Editing a nanobody against a Xenorhabdus ASCH domain protein

The target is an ASCH domain-containing protein from Xenorhabdus.

Target sequence: MKTDKITKLLESKYPKAGRWVFGDSPAMHDELAELVAKGIKTATTCPFSLYDSYESDDGKITVGNHYTVFDSKESPVCVARVTAMHLMQFSEMTADLAWKEGEGDRSLLHWQLEHQRFFESIGVFSPDMEIVVIEFKVVEKL

Starting nanobody, numbered sequentially: QVQLVESGGGLVQPGRSLRLSCAASGYPISFLAMAWYRQAPGKQRELVASITSGGRTKYADSVKGRFTISRDNGKNTVYLQMNSLKPEDTAVYYCNVYRTSYWGQGTQVTVSS

This is the structural model for those sequences.
Amino acid sequence: MKTDKITKLLESKYPKAGRWVFGDSPAMHDELAELVAKGIKTATTCPFSLYDSYESDDGKITVGNHYTVFDSKESPVCVARVTAMHLMQFSEMTADLAWKEGEGDRSLLHWQLEHQRFFESIGVFSPDMEIVVIEFKVVEKL
Amino acid sequence: QVQLVESGGGLVQPGRSLRLSCAASGYPISFLAMAWYRQAPGKQRELVASITSGGRTKYADSVKGRFTISRDNGKNTVYLQMNSLKPEDTAVYYCNVYRTSYWGQGTQVTVSS
């Protein structure tokens, strides 16, 4: 089924769903979308300073909202539904939630190194910075 | 730091059009609601248009039907198409990650004969 047909079917089923593209490069977009579709990645982290801008047609992000995950070609890969959100400081990240992020060896150390690098690249990093860890599950696989 | 760089402003005659661009860097805007604000001399900054991650738009009453906000997530860029410009649209226009403290430096739009 062509991407346009799939997108329209998803829009009919999830008319208010937001849009998610994970990572900071086309290769990461594809990699992280696959991890989500496989159920390996079931969490993502945003800096709290950006949290209020996470808004879809269903309003500001909250538990129960749907998000269509797209790859680097803007093709839908799956639909995720938010199941929990945790406000904490960067330094308070847990091994359990880092495992749910599903990246690399899934260790807390790997999560810390990669997310520090990313947050430094966007100028928001401090060990005390607030983050929101958003948990989700796939509700439709494509 | 999330950086927003506006461009496309200038001096135009009434009735003409401009397209503003906001190039974002450092964070993928695909997750984010984005907005354009404007501030005329001596006035408070006001919301002009916003767009959600899913593409739904909202507009100030004063610009409805004349302005269109859009986004290109592949280019990490937000646009404001401004048609039928009026002298009252004269302002510095700012790109913003909606509901946050992340602002561009602004681009001047002057509508004058």
């Amino acid at each position: 089924m062509k991407t346009d047909k799939i997108t329209k079917l998803l829009e009919s089923k999830y008319p208010k769903a937001g849009r998610w593209v994970f990572g900071d490069s086309p290769a990461m977009h594809d990699e992280l979308a696959e991890l989500v579709a496989k159920g390996i990645k079931t969490a993502t982290t945003c800096p709290f300073s950006l949290y209020d801008s996470y808004e879809s047609d269903d309003g500001k992000i909250t538990v129960g909202n749907h998000y269509t995950v797209f790859d680097s070609k803007e093709s839908p890969v799956c639909v995720a539904r938010v199941t929990a959100m945790h406000l904490m400081q960067f330094s308070e990240m847990t091994a359990d939630l880092a495992w749910k992020e599903g990246e690399g060896d899934r260790s807390l150390l790997h999560w810390q190194l990669e997310h520090q690098r990313f947050f430094e690249s966007i100028g928001v990093f401090s060990p005390d910075m607030e983050i929101v860890v958003i948990e989700f599950k796939v509700v439709e696989k494509l | 730091q999330v950086q927003l760089v506006e461009s496309g402003g200038g001096l135009v005659q009434p009735g003409r059009s401009l397209r503003l661009s906001c190039a974002a860097s450092g964070y993928p805007i695909s997750f984010l609601a984005m907005a354009w604000y404007r501030q005329a001399p001596g006035k408070q900054r006001e919301l002009v248009a916003s767009i959600t991650s899913g593409g739904r738009t909202k507009y100030a009453d004063s610009v409805k039907g004349r302005f269109t906000i859009s986004r290109d997530n592949g280019k990490n860029t937000v646009y404001l198409q401004m048609n039928s410009l009026k002298p009252e649209d004269t302002a510095v226009y700012y790109c913003n990650v909606y509901r946050t403290s992340y602002w561009g430096q602004g681009t001047q739009v002057t509508v004058s004969s």

Every structure and binding outcome here is computed, not measured.

1. Q: Do G55R and Y102G together raise predicted binding? A: No, they lower it sharply, leaving no reliable pose. Gly55 in CDR2 has no steady contact, while Tyr102 in CDR3 hydrogen-bonds to target Ser49 and rests against target Leu50 and Val124. Losing that ring may hurt, but so may the added arginine.

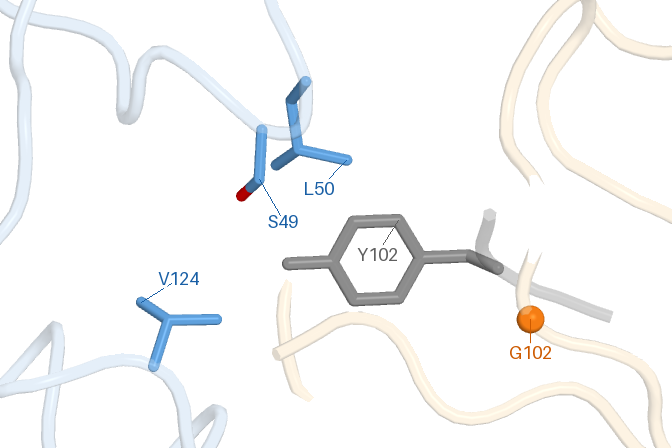
Y102G overlaid on the earlier pose near target Ser49, Leu50 and Val124, with the old side chain gray, the new orange and the target blue. Each close-up shows one of several predicted models, with close polar atoms joined by dashes; the description keeps to bonds found in a majority of the models.

2. Q: Which is predicted to bind more strongly, V97F or the reference? A: The variant, which becomes the reference. Val97 in CDR3 only grazes target Leu50 and Ser53, whereas phenylalanine packs against that leucine. Better hydrophobic contact seems to outweigh a lost backbone hydrogen bond between binder Val2 and target Ile122.

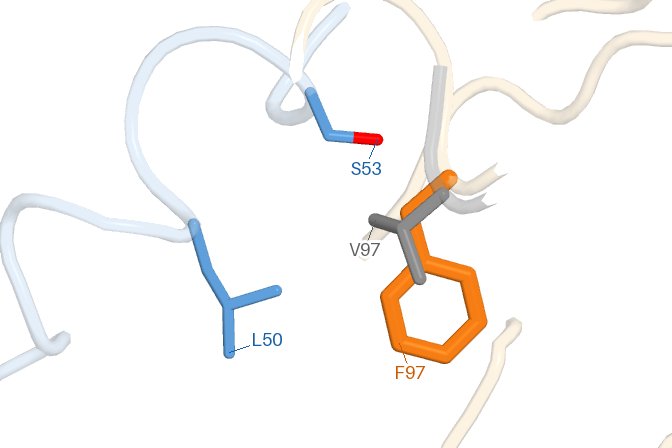
V97F beside target Leu50 and Ser53.

3. Q: Is R56Y a predicted gain or loss? A: A loss. Tyrosine at this CDR2 position still touches target Asp57 and removes a positive charge near target Lys16, but the backbone hydrogen bond to the aspartate disappears. That may cost more than binder Ser53 gains from a new bond to the backbone of target Arg19.

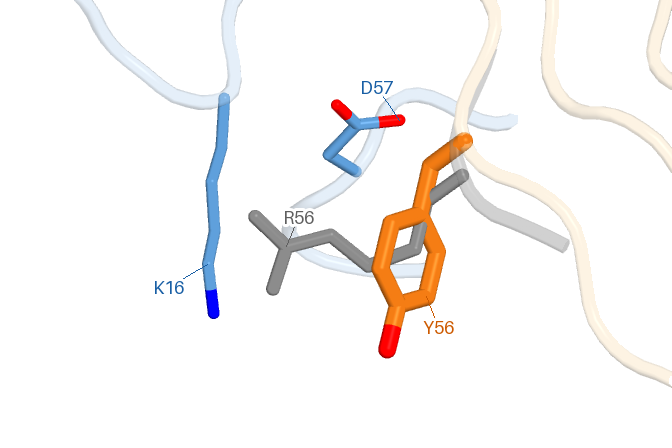
R56Y beside target Lys16 and Asp57.

4. Q: Is S53A tolerated without loss of predicted affinity? A: No, it falls steeply, and no dependable pose emerges. The binder's Ser53, in CDR2, hydrogen-bonds to the backbone of target Glu55 through both its own backbone and its hydroxyl. Alanine lacks only the hydroxyl, suggesting that this small group is an anchor.

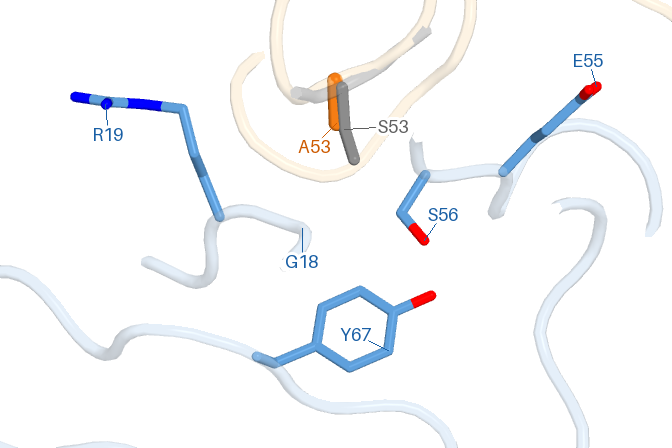
S53A overlaid on the earlier pose near target Arg19, Glu55 and Ser56.

5. Q: Do S30P and R56Q favour or disfavour modelled binding? A: Neither, so the reference stays. Proline in CDR1 touches target Val21 as serine does. Glutamine sheds the charge near target Lys16 and, unlike tyrosine, keeps the backbone bond to target Asp57. Binder Ser53 trades its hydroxyl bond from target Glu55 to Arg19.

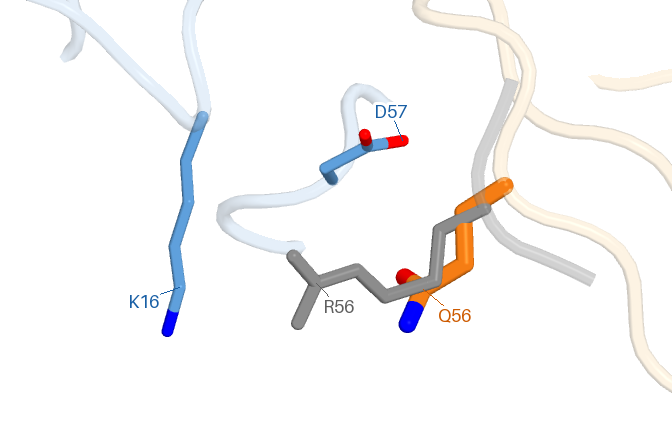
R56Q beside target Lys16 and Asp57.

6. Q: Is L32V bad news for predicted binding? A: Yes, very, and the pose becomes uncertain. Leu32 in CDR1 lies against target Ser53 and Tyr54. Valine is shorter and branches next to the backbone, so it may fit that surface poorly.

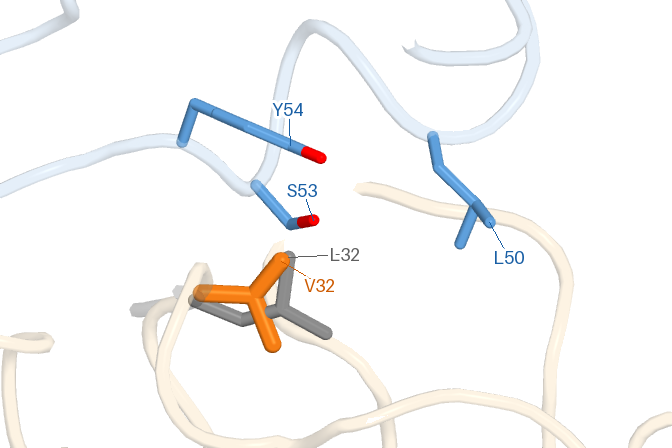
L32V beside target Leu50, Ser53 and Tyr54.

7. Q: Does Y98N raise predicted binding? A: No, it drops drastically, with no trustworthy pose. Tyr98 in CDR3 hydrogen-bonds to target Ser53 through its backbone, which asparagine could also do. The contacts don't explain the loss; perhaps the ring supports the loop's shape.

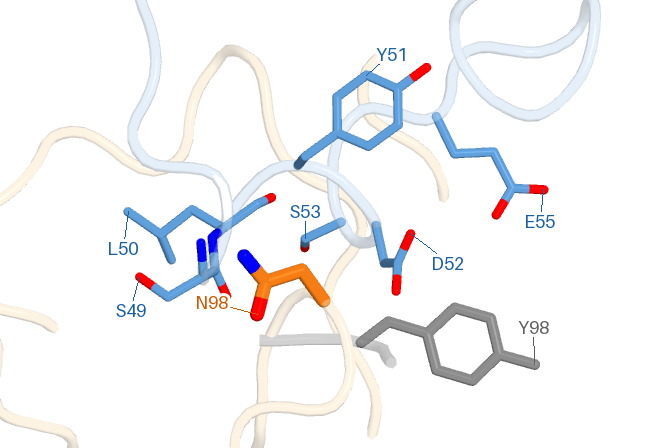
Y98N overlaid on the earlier pose near target Asp52, Ser53 and Glu55.

8. Q: Which should bind more strongly in the model, A33N or the reference? A: The reference, by far; the variant finds no convincing pose. The backbone of Ala33 in CDR1 hydrogen-bonds to both the backbone and side chain of target Ser53. So close an approach probably leaves too little room for asparagine.

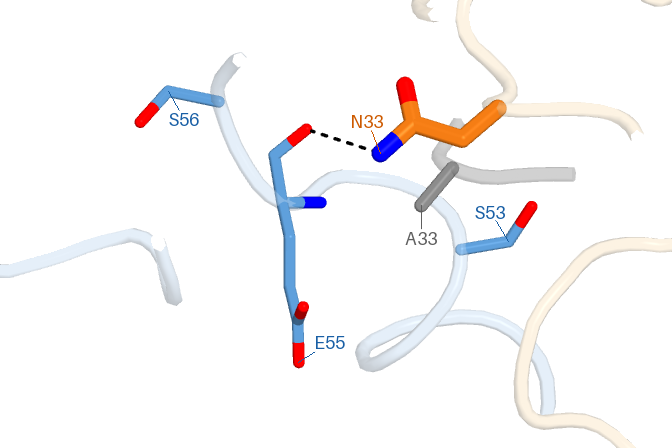
A33N beside target Ser53, Glu55 and Ser56.

9. Q: Is L32I a predicted gain or loss? A: A large loss, again without a reliable pose. Isoleucine matches leucine in size, so bulk alone cannot account for leucine's fit against target Ser53 and Tyr54. Like valine, it branches at the beta carbon, which points to shape.

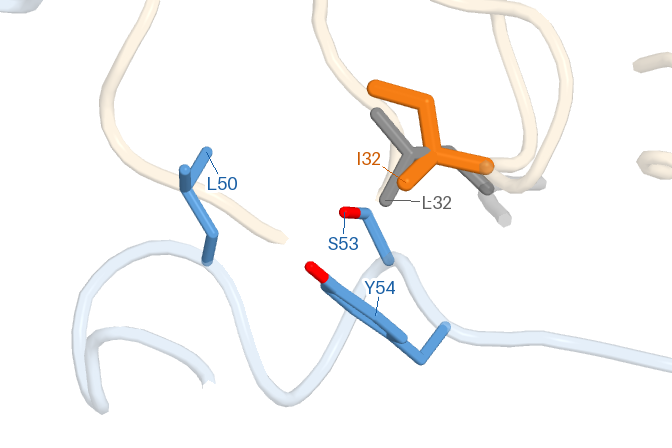
L32I beside target Leu50, Ser53 and Tyr54.

10. Q: Are G26L and Y102F tolerated without loss of predicted affinity? A: Yes, it even improves, and both are carried forward. Gly26 in CDR1 hardly reaches the target, while leucine packs against target Ile122. Phe102 gives up the hydrogen bond to target Ser49 but still touches it and Leu50, and adds target Val124. Binder Ser53 also switches its hydroxyl bond to target Arg19. Extra hydrophobic packing is a plausible cause, though neither edit can be credited alone.

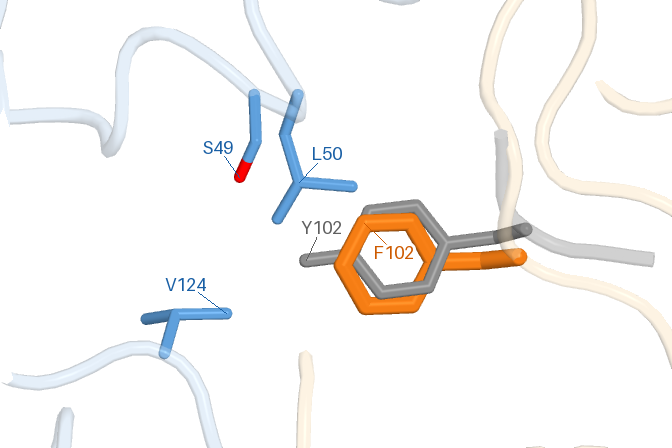
Y102F beside target Ser49, Leu50 and Val124.

11. Q: Does A33S favour or disfavour modelled binding? A: Neither, and alanine stays. Serine preserves the backbone bonds to target Ser53 and adds packing and a hydrogen bond with target Glu55. It appears small enough to fit, but the new bond may only repay the cost of taking polar groups out of water.

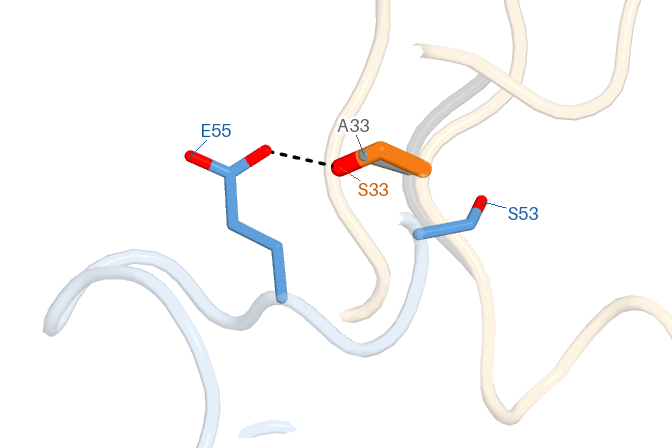
A33S beside target Ser53 and Glu55.

12. Q: Is L32M bad news for predicted binding? A: Yes, though less so than valine or isoleucine. Methionine keeps contact with target Ser53 and Tyr54 and also reaches target Leu50. Meanwhile, CDR2 hydrogen bonds rearrange and binder Leu26 leaves target Ile122. An unbranched chain seems to fit, but less well than leucine.

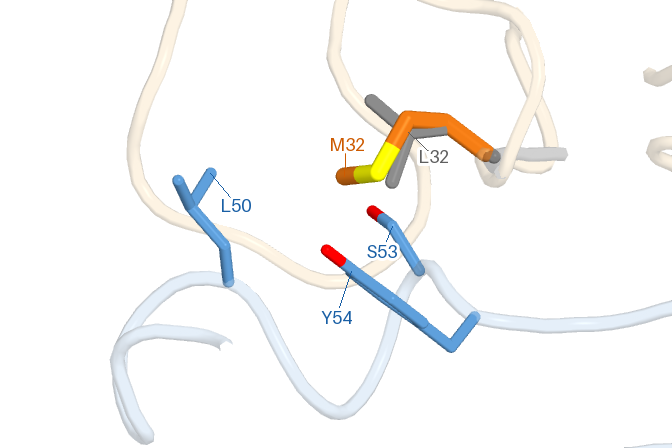
L32M beside target Leu50, Ser53 and Tyr54.

13. Q: Do Y98N and R99G together raise predicted binding? A: No, they lower it greatly. Asn98 keeps the backbone bond to target Ser53. Its CDR3 neighbour, Gly99, loses arginine's salt bridge to target Glu55 and only brushes target Asp52, and binder Leu26 slips off target Ile122. The salt bridge may matter, but Y98N is already very damaging alone.

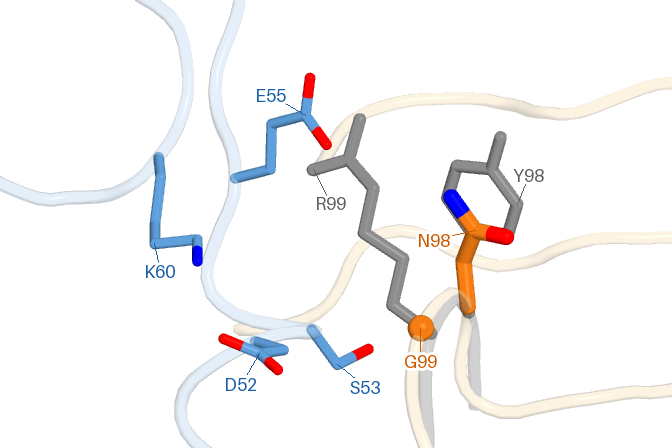
Y98N and R99G beside target Asp52, Ser53, Glu55 and Lys60.

14. Q: Which is predicted to bind more strongly, G54E or the reference? A: The reference, by a wide margin; the variant has no dependable pose. Gly54 in CDR2 skims target Ala17 to Arg19, Ser56 and Asp57. Glutamate could crowd this spot, repel the aspartate or strain a turn that needs glycine.

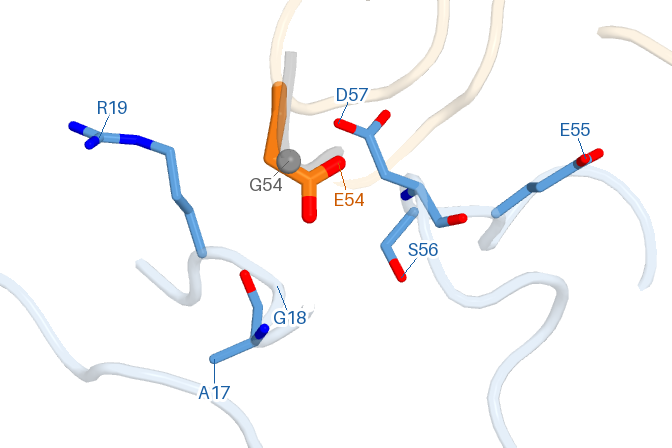
G54E beside target Ala17, Gly18, Arg19, Ser56 and Asp57.

15. Q: Are Y98G and R99Q a predicted gain or loss? A: A heavy loss, with no credible pose. Glycine removes the ring from a residue whose backbone bonds to target Ser53, and neutral glutamine cannot form arginine's salt bridge with target Glu55. Either edit could be responsible.

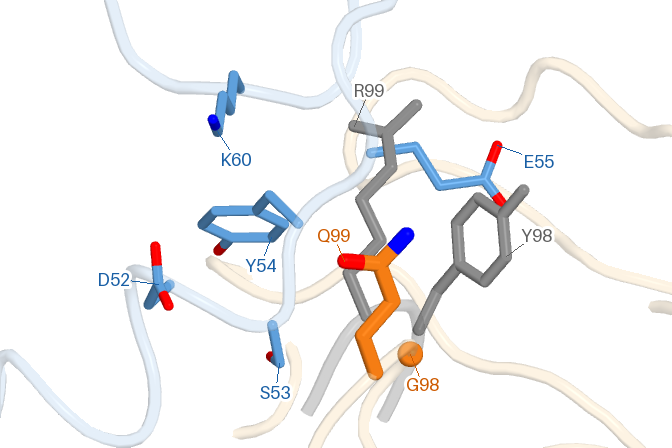
Y98G and R99Q beside target Asp52, Ser53, Glu55 and Lys60.

16. Q: Is F31A tolerated without loss of predicted affinity? A: Yes, it improves, making this the reference. Phe31 in CDR1 packs against target Trp20, Phe22 and Tyr54. Alanine loses the Phe22 contact, keeps the other two and gains a backbone-to-backbone hydrogen bond with target Arg19. Binder Arg99 picks up target Lys60, while binder Leu26 loses target Ile122. Removing the ring may let the loop settle closer.

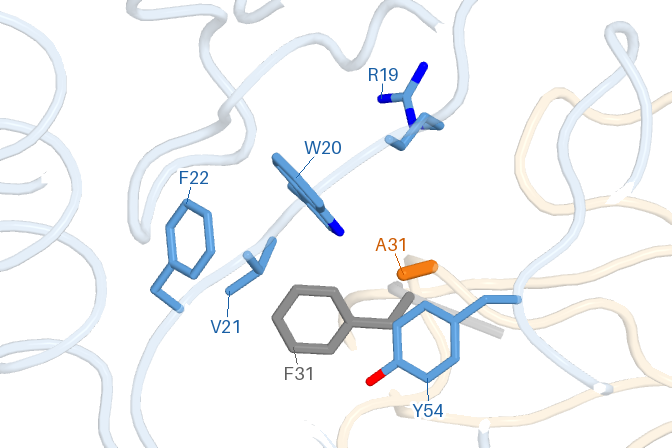
F31A beside target Arg19, Trp20, Phe22 and Tyr54.

The best design combines G26L, F31A, V97F and Y102F, and is predicted to bind far better than the start, with a confidently modelled interface.

Final sequence: QVQLVESGGGLVQPGRSLRLSCAASLYPISALAMAWYRQAPGKQRELVASITSGGRTKYADSVKGRFTISRDNGKNTVYLQMNSLKPEDTAVYYCNFYRTSFWGQGTQVTVSS

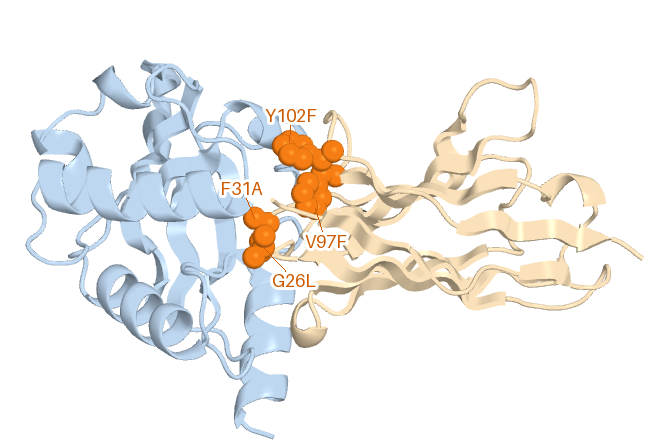
The final complex, with the target pale blue, the binder pale orange and the side chains that differ from the start as orange spheres.

The predictions favour a binder that covers the hydrophobic surface around target Leu50, Ile122 and Val124. Binder Phe97 and Phe102 pack there alongside the untested Val2, Tyr27 and Thr100. Leu26 has no steady contact in the final model, so its value is uncertain.

Around target Arg19 and Ser53 to Asp57, the models prefer a close fit held by hydrogen bonds, many through the backbone. On the binder, that means alanine at 31, leucine at 32, alanine or serine at 33, serine at 53 and glycine at 54. Tyr98 is worth keeping, as is Arg99 opposite target Glu55, although that arginine is never edited alone.

The predictions argue against beta-branched residues at binder position 32, larger side chains such as asparagine at 33 or glutamate at 54, tyrosine at 56, and removing the hydroxyl at 53 or the ring at 98.